# Substitutions in a minibinder against an Mce-associated membrane protein

The target is an Mce-associated membrane protein from Pseudonocardiaceae.

Target sequence: MLGVAAVVVAAGFAGWSGWTWWDADQTAAREAALDSGRRAIATFNTLDYRRIDEGLDRWQRVSTGALTDELRQTGEGSRKQIEQAKTVTEGRVLDAAITEFDPPRATVIAAVEIVVTPDGGQPVTKRSRMRAELVRTDTGWKVGALGQIPAGAV

Starting binder sequence: SLREILRSFIRELKEARREGRSSSFLFHFFQFLAPGFDPEVTDAFMEFWNSRPPEEILEMSEEEILEAFDRYLEERR

The predicted pose of the binder on its target:
């Protein structure tokens, strides 16, 4: 009789312990996706025309899949435009949120501030909202797709 | 200049279209990283660019495309 009760209590404790551990692990994974999304979105809006290769390499490192291939192709085709623009851009995420979290996928939206400084000119501040579709890889959360969210009517 | 920068993007957009390449990241760079462009101008250009038959745009010169975009902007108001 006592042995059966002990087994039931131990099974209950093991089940409850596994549930709480699973819940904490999901919270940590969600926060990692958000942090990765914030950093990646800032990265995609940061480029120095004097160090184009370094900037594009950082963009590729935060991306995965078909987006990485597109960035490589576009970077090669866009080099002249970047050099002609003669700008330094610095992206900063003002606020971000996860809108979908379904590992290995997640979606982050962010409000972004971009300071564009032309060579010999005054900085201009732009604001936009962006969506990043993330995929978990062996090396962390990476961006598989990036897009602008239209401002819409007020 | 803004017009010269836009002309350069038109050139690259035409090349990508001729080669069947995606241009989504060219629009990202144009929209956020070039001076003097804001999201409203870039959205309007994207609408204009996609509203025309691809073969028509490829036959137009860069200057003809710029002039057509100027007309598109005036009509949009």
């Amino acid at each position: 009789m006592l042995g059966v009760a002990a087994v039931v209590v131990a099974a209950g404790f093991a089940g409850w312990s596994g549930w709480t551990w699973w819940d904490a692990d999901q919270t940590a994974a969600r926060e990692a996706a958000l942090d990765s999304g914030r950093r990646a979105i800032a990265t995609f809006n940061t480029l120095d025309y004097r160090r184009i290769d370094e900037g594009l390499d950082r963009w590729q490192r935060v991306s995965t899949g078909a987006l990485t291939d597109e960035l490589r192709q576009t970077g090669e085709g866009s080099r002249k435009q970047i050099e002609q623009a003669k700008t330094v851009t610095e992206g900063r995420v003002l606020d971000a949120a996860i809108t979908e979290f379904d590992p290995p996928r997640a979606t982050v939206i962010a409000a972004v501030e971009i300071v564009v400084t032309p060579d010999g000119g005054q900085p201009v501040t732009k604001r936009s909202r962006m969506r990043a579709e993330l995929v978990r890889t062996d090396t962390g959360w990476k961006v598989g797709a990036l897009g602008q969210i239209p401002a819409g009517a007020v | 200049s803004l017009r010269e920068i836009l002309r350069s993007f038109i050139r690259e957009l035409k090349e990508a279209r001729r080669e069947g390449r995606s241009s989504s990241f060219l629009f990202h760079f144009f929209q956020f990283l070039a001076p003097g462009f804001d999201p409203e101008v870039t959205d309007a250009f994207m609408e204009f660019w996609n509203s025309r038959p691809p073969e028509e745009i490829l036959e137009m010169s860069e200057e003809e495309i710029l002039e057509a975009f100027d007309r598109y902007l005036e009509e949009r108001r």

All structures and outcomes here are computed predictions, not experimental measurements.

## Trial 1: E12S

E12S is predicted to leave binding about as it is. In the binder's first helix, E12 rests against target Q81, whereas the shorter serine finds no lasting partner. That contact appears dispensable, and the starting design is retained.

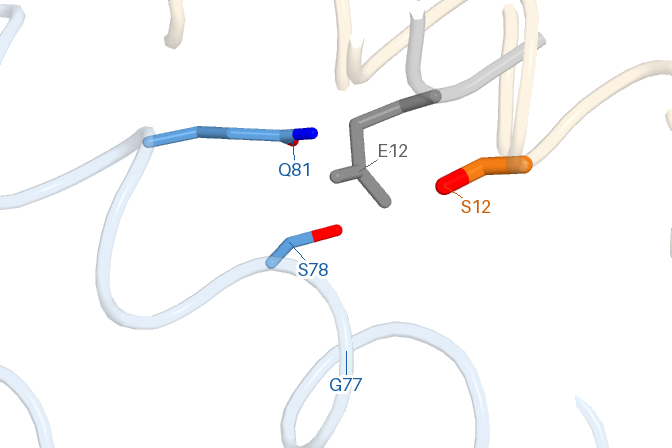
E12S, with the old side chain in gray, the new one in orange, and target G77, S78 and Q81 in blue. In every panel, a dashed line is a polar contact in that particular model; the text follows the consensus of the predictions, so the two can differ.

## Trial 2: F37L

The F37L mutant looks like a large improvement in predicted binding. This loop position gives up its backbone hydrogen bond to target K126, and leucine makes no steady contact. Elsewhere, binder R21 gains a salt bridge to target E70, and binder F32 and P35 meet target L47 and A85, respectively, although binder F25 loses its backbone bond to E70. The benefit may be indirect, with the smaller side chain letting the binder settle differently. F37L is carried forward.

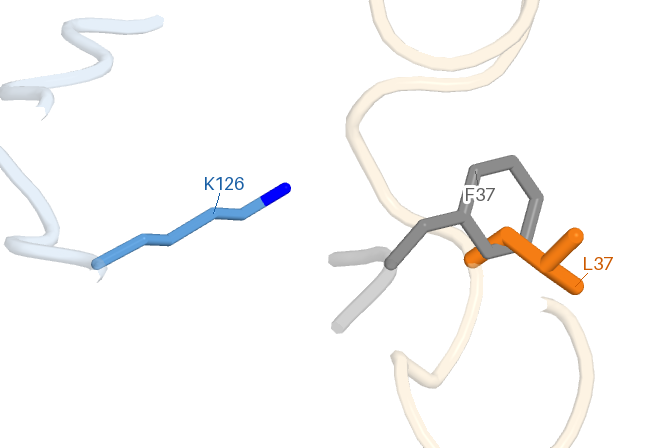
F37L beside target K126.

## Trial 3: H28Q+P39T

Once H28Q+P39T is introduced, the design is predicted to bind more weakly. In the second helix, glutamine keeps the hydrogen bond from binder H28 to the backbone of target F44, adds bonds to target N45 and Q148, and trades packing against L146 for W59. Binder T39, in the third helix, only grazes target K126, and binder P35 leaves target A85. More hydrogen bonds need not help, since polar groups must shed water to form them. Neither substitution is kept.

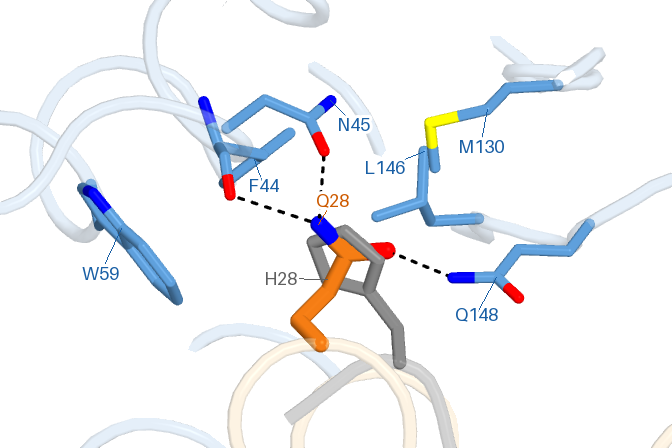
H28Q among target F44, N45, W59, M130, L146 and Q148.

## Trial 4: E12Q+F25M+L33I

With E12Q+F25M+L33I, predicted binding goes up. At binder position 25, methionine keeps target L67, E70 and L71, exchanges F44 and W59 for T74 and L146, and restores the backbone bond to E70. Binder H28 takes up the packing against F44 and W59, while the salt bridge from binder R21 is lost. Binder Q12 brushes target Q81, and I33 lies against it as leucine does.

A flexible methionine may share this hydrophobic patch more easily with its neighbors, but its effect is not isolated. All three substitutions enter the best design so far.

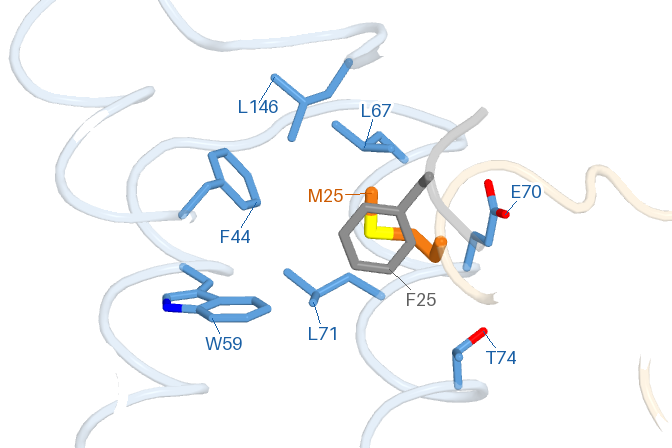
F25M with target F44, W59, L67, E70, L71, T74 and L146.

## Trial 5: Q31L

The modelled interface after Q31L is plausibly less stable. Binder Q31 lightly touches target N45, I114 and Q148, and leucine adds only glancing contact with V116 and K126. Binder M25 shifts from target L146 to W59, and binder P35 loses target A85. In this setting, leucine may pack too loosely to repay the removal of a polar group. It is not kept.

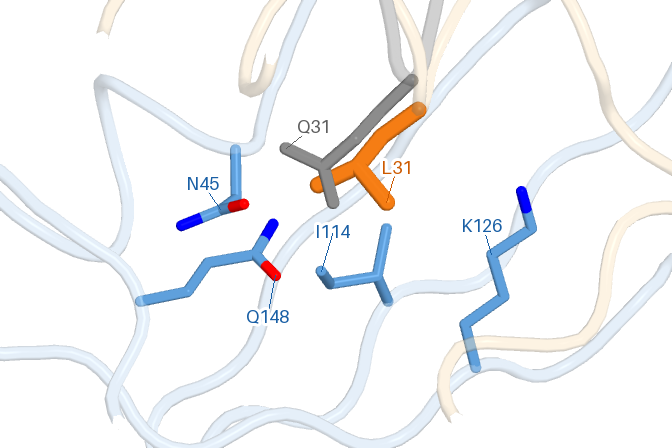
Q31L near target N45, I114, K126 and Q148.

## Trial 6: F27I+P35V

The predicted effect of F27I+P35V is to weaken binding. Binder position 27 has no lasting target contact with either side chain. In the loop, binder P35 lies against target A85 and T87 and makes a backbone bond to K126; valine loses these interactions and packs against V116 and K126. Proline's ring may hold the loop in a useful shape, though an effect of F27I on the binder's fold cannot be excluded. Both are set aside.

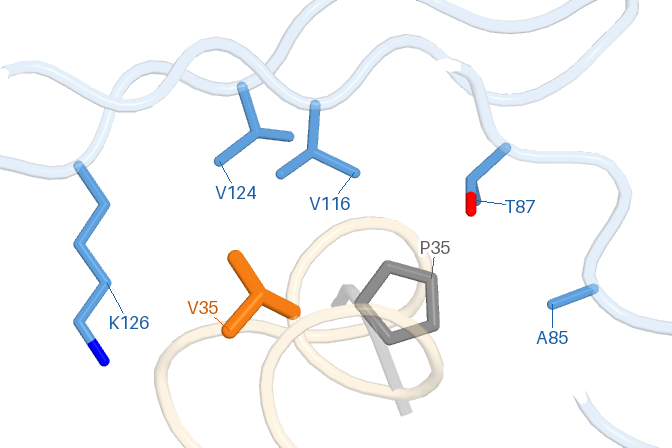
P35V with target A85, T87, V116, V124 and K126.

## Trial 7: M25F+L26V+F29V+L37A

The M25F+L26V+F29V+L37A mutant looks like a long step backward in predicted binding. Binder F29 spans target L56, W59, L71, T74, G75, S78 and I82, whereas valine reaches only T74. Binder V26 loosens its hold on T74, and A37 loses a faint contact with target K126, although binder F25 regains target F44 and W59. Shrinking several hydrophobic side chains probably leaves the interface underfilled, and valine is also a poor helix former. None of the four is retained.

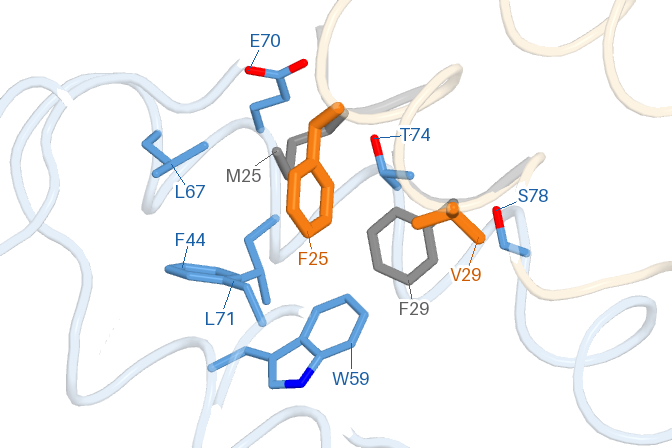
M25F and F29V with target F44, W59, L67, E70, L71, T74 and S78.

## Trial 8: F32I+Y72F

Once F32I+Y72F is introduced, the binder is expected to be neither tighter nor weaker. Binder F32 contacts target N45, L47, W59 and T89; isoleucine keeps L47 and W59 and makes a backbone hydrogen bond to T89. Binder position 72, in the fifth helix, has no steady target contact either way. New hydrogen bonds, including those from binder Q12 to target G77 and Q81, may offset the lost packing. The best design so far stands.

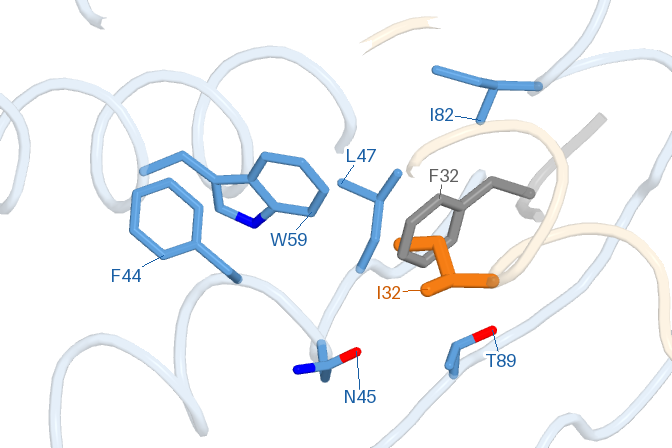
F32I among target F44, N45, L47, W59, I82 and T89.

## Trial 9: L26M+H28M+Q31R+F32I

With L26M+H28M+Q31R+F32I, computed affinity goes down. In the second helix, binder M26 stays on target T74, R31 bonds to target N45 and S128, and I32 keeps only target L47 and W59. Binder M28 packs against target F44, M130 and L146 but cannot reproduce histidine's hydrogen bond to the F44 backbone. That loss is one possible cause; another is the release of binder P35 from target A85 and K126. The set is discarded.

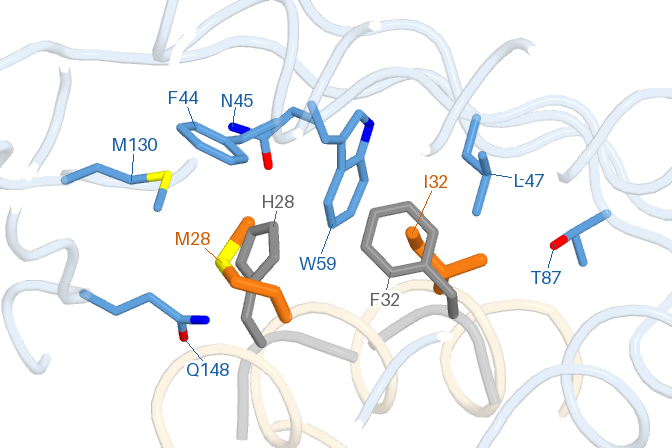
F32I and H28M with target F44, N45, L47, W59, T87, M130 and Q148.

## Trial 10: H28Q

After H28Q alone, the predicted interface is plausibly less stable. Glutamine preserves the bond to the target F44 backbone and the packing against W59 and L146, and it adds a bond to N45. It loses histidine's packing against F44, which binder M25 picks up. These modest exchanges do not clearly explain the decline, and histidine stays.

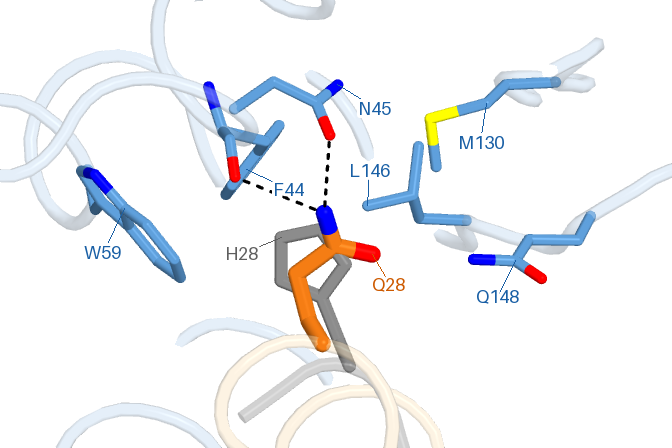
H28Q beside target F44, N45, W59, M130, L146 and Q148.

## Trial 11: S8L

S8L is predicted to weaken binding. Serine and leucine alike only skim target Q81 from the first helix, so the added hydrophobic bulk finds no real partner. Among other rearrangements, binder M25, P35 and P39 lose their packing against target L146, A85 and K126, respectively, suggesting a less favorable seating of the binder. S8L is not kept.

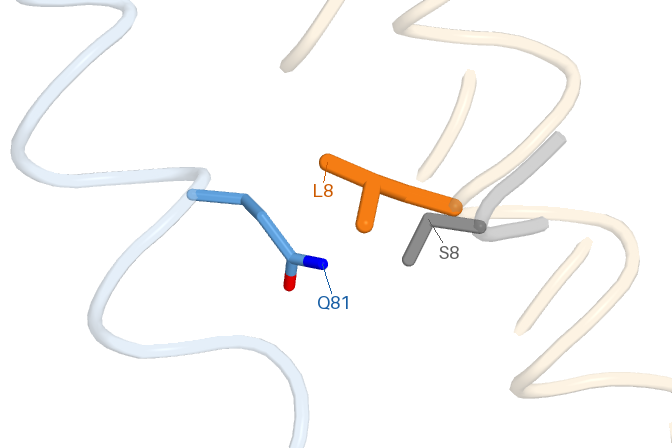
S8L next to target Q81.

## Trial 12: F32H

The F32H mutant looks like a step backward in modelled affinity. Histidine retains target N45, W59 and T89 and adds hydrogen bonds to F44 and T89, but it loses L47. Binder M25 and F29 also let go of target L146 and L71, respectively. A polar ring is probably costly to bury at this largely hydrophobic site, even with bonding partners available. Phenylalanine stays.

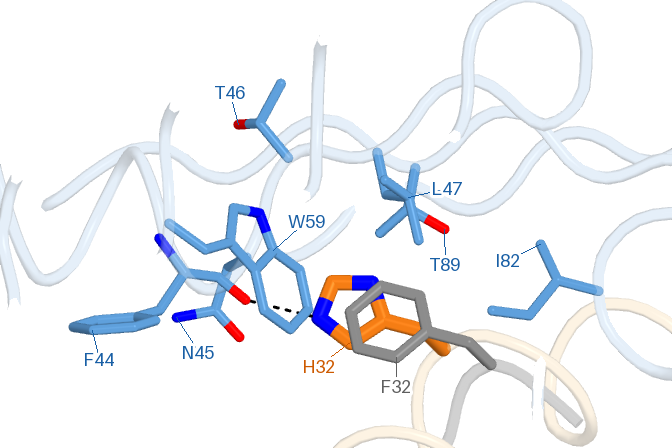
F32H among target F44, N45, T46, L47, W59, I82 and T89.

## Trial 13: R21Q+S22H+F32K+I33Q

Once R21Q+S22H+F32K+I33Q is introduced, predicted binding becomes far weaker. The binder cannot be placed reliably on the target, so its new contacts are unknown. In the best design so far, binder R21 leans on target Q73, S22 bonds to target E70, F32 covers target L47 and W59, and I33 meets target Q81. Putting a charge into the hydrophobic site is a plausible cause, but the four effects cannot be separated. All are dropped.

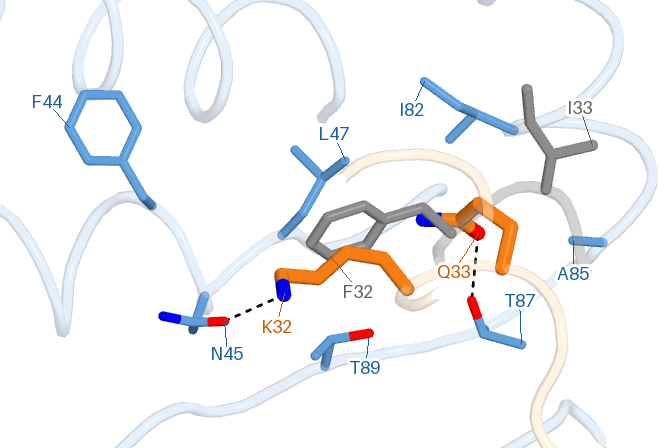
F32K and I33Q with target F44, N45, L47, I82, A85, T87 and T89.

## Trial 14: P39T

The computed interface after P39T is plausibly as stable as before. Binder P39 rests against target K126, while threonine only brushes K126 and R127, and binder F29 loses target L71. Close packing by proline here seems to contribute little, and the design remains unchanged.

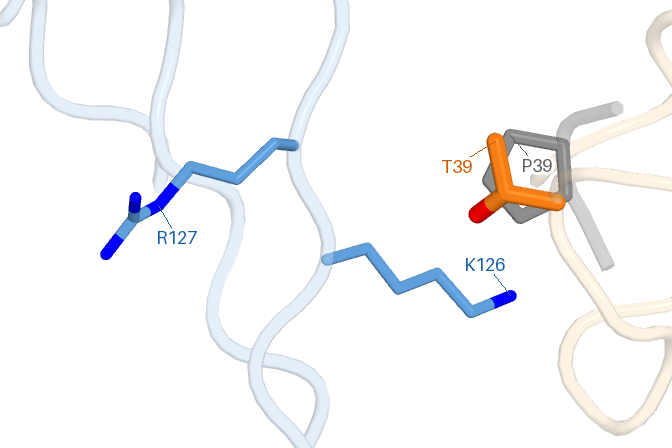
P39T beside target K126 and R127.

## Trial 15: H28Q+F32I

The predicted effect of H28Q+F32I is to strengthen binding. Binder Q28 gives up packing against target F44 but keeps the bond to its backbone and adds one to N45. Binder I32 retains target N45, L47 and W59 and replaces packing against T89 with a backbone bond. Binder S8 and Q12 gain bonds to target Q81 and S78, while binder P35 loses target A85 and K126.

On this same design, H28Q alone is unfavorable and F32I, accompanied by Y72F, is neutral. The two positions lie one helical turn apart and both touch target W59, so the smaller isoleucine may let glutamine settle better. The pair is carried forward.

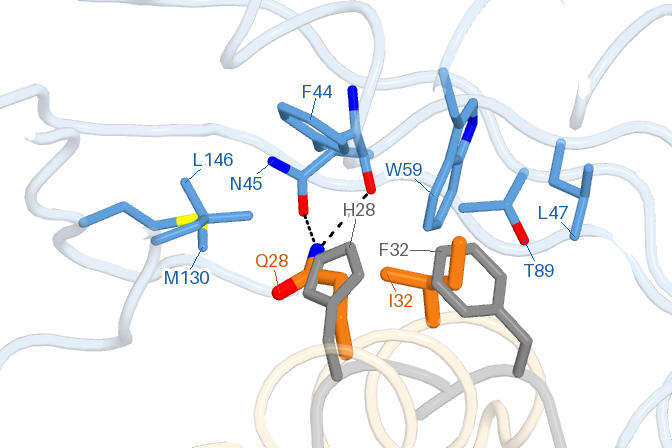
F32I and H28Q with target F44, N45, L47, W59, T89, M130 and L146.

## Trial 16: S8P+R11A+F29L+Q31L

The S8P+R11A+F29L+Q31L mutant looks like an improvement in predicted affinity. Binder L29 covers less than phenylalanine but holds target W59, T74 and I82, more than valine manages in trial 7. Binder L31 keeps a backbone bond to target K126 and now packs against I114 and Q148. Binder P8 loses serine's bond to target Q81, and position 11 remains without a steady contact.

Q31L is unfavorable in trial 5, so either its new neighbors suit it better or the other substitutions outweigh its cost. All four join the best design so far.

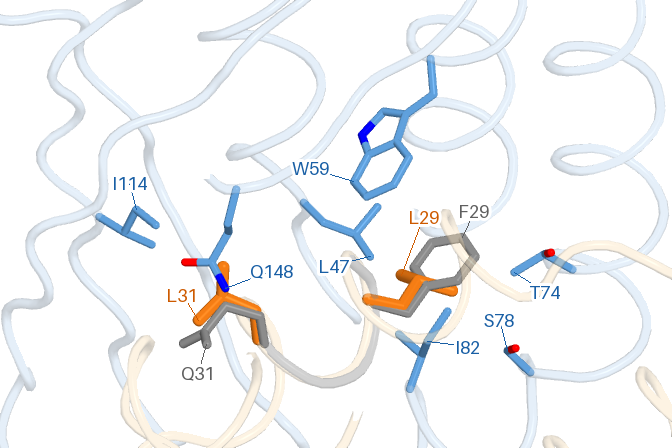
F29L and Q31L with target L47, W59, T74, S78, I82, I114 and Q148.

## Trial 17: P39T+D43I

With P39T+D43I, predicted binding stays put. In the third helix, binder T39 keeps target S128 and trades proline's contacts with K126 and Q148 for a bond to the R127 backbone. Binder I43 gives up aspartate's hydrogen bond to target Q148 but still lies against it and reaches P150. Gains and losses appear to cancel, and neither substitution is adopted.

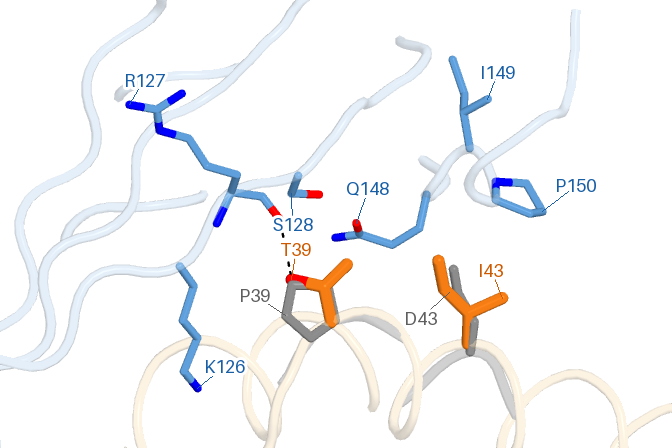
P39T and D43I with target K126, R127, S128, Q148, I149 and P150.

## Trial 18: S23N+L26P+L29E+D43E

The modelled interface after S23N+L26P+L29E+D43E is plausibly far less stable. Binder E29 keeps target W59 and bonds to S78 but loses T74 and I82, and binder P26 also leaves T74. Binder N23, like serine, only grazes target E70, while E43 moves from target Q148 to P150 and A151. A carboxylate in a hydrophobic site and a proline in the main binding helix are the likeliest liabilities, though neither is tested alone. The set is not kept.

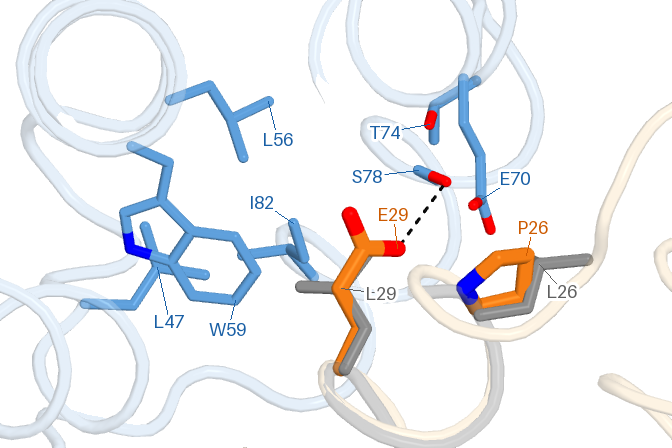
L29E and L26P with target L47, L56, W59, E70, T74, S78 and I82.

## The final design

The overall best is the design from trial 16, predicted to bind far better than the start and with a confidently modelled interface. It carries S8P+R11A+E12Q+F25M+H28Q+F29L+Q31L+F32I+L33I+F37L.

Final binder sequence: SLREILRPFIAQLKEARREGRSSSMLFQLFLIIAPGLDPEVTDAFMEFWNSRPPEEILEMSEEEILEAFDRYLEERR

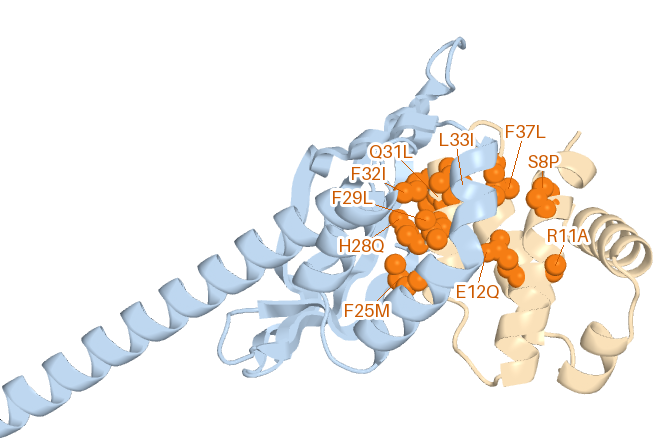
The final complex, with the target in pale blue, the binder in pale orange and side chains that differ from the start as orange spheres.

## What this target wants from a binder

The predictions favor a hydrophobic face on the binder's second helix, centered on target W59. Binder M25 covers target F44, L67 and L71; L26 and L29 meet target T74; L29 and I33 share target I82; and L31 and I32 reach target I114. Medium-sized nonpolar side chains suit these positions in combination. Among them, binder position 28 appears to need a hydrogen-bond donor for the target F44 backbone, with histidine preferred beside F32 and glutamine working beside I32.

Around this core, the favored design bonds to target E70 through the small polar S22 and S24, and to target K126 through its backbone. Its loop keeps proline at position 35 and has leucine at 37, the only single substitution to give a large predicted gain. Binder positions 12, 39 and 43 appear more tolerant.

The predictions disfavor histidine at binder position 32 and leucine at 8, along with combinations that put a charge at 29 or 32, shrink 26 and 29 to valine, place proline at 26 or remove it from 35. Extra hydrogen bonds alone are an unreliable guide, and neighboring substitutions are best judged together.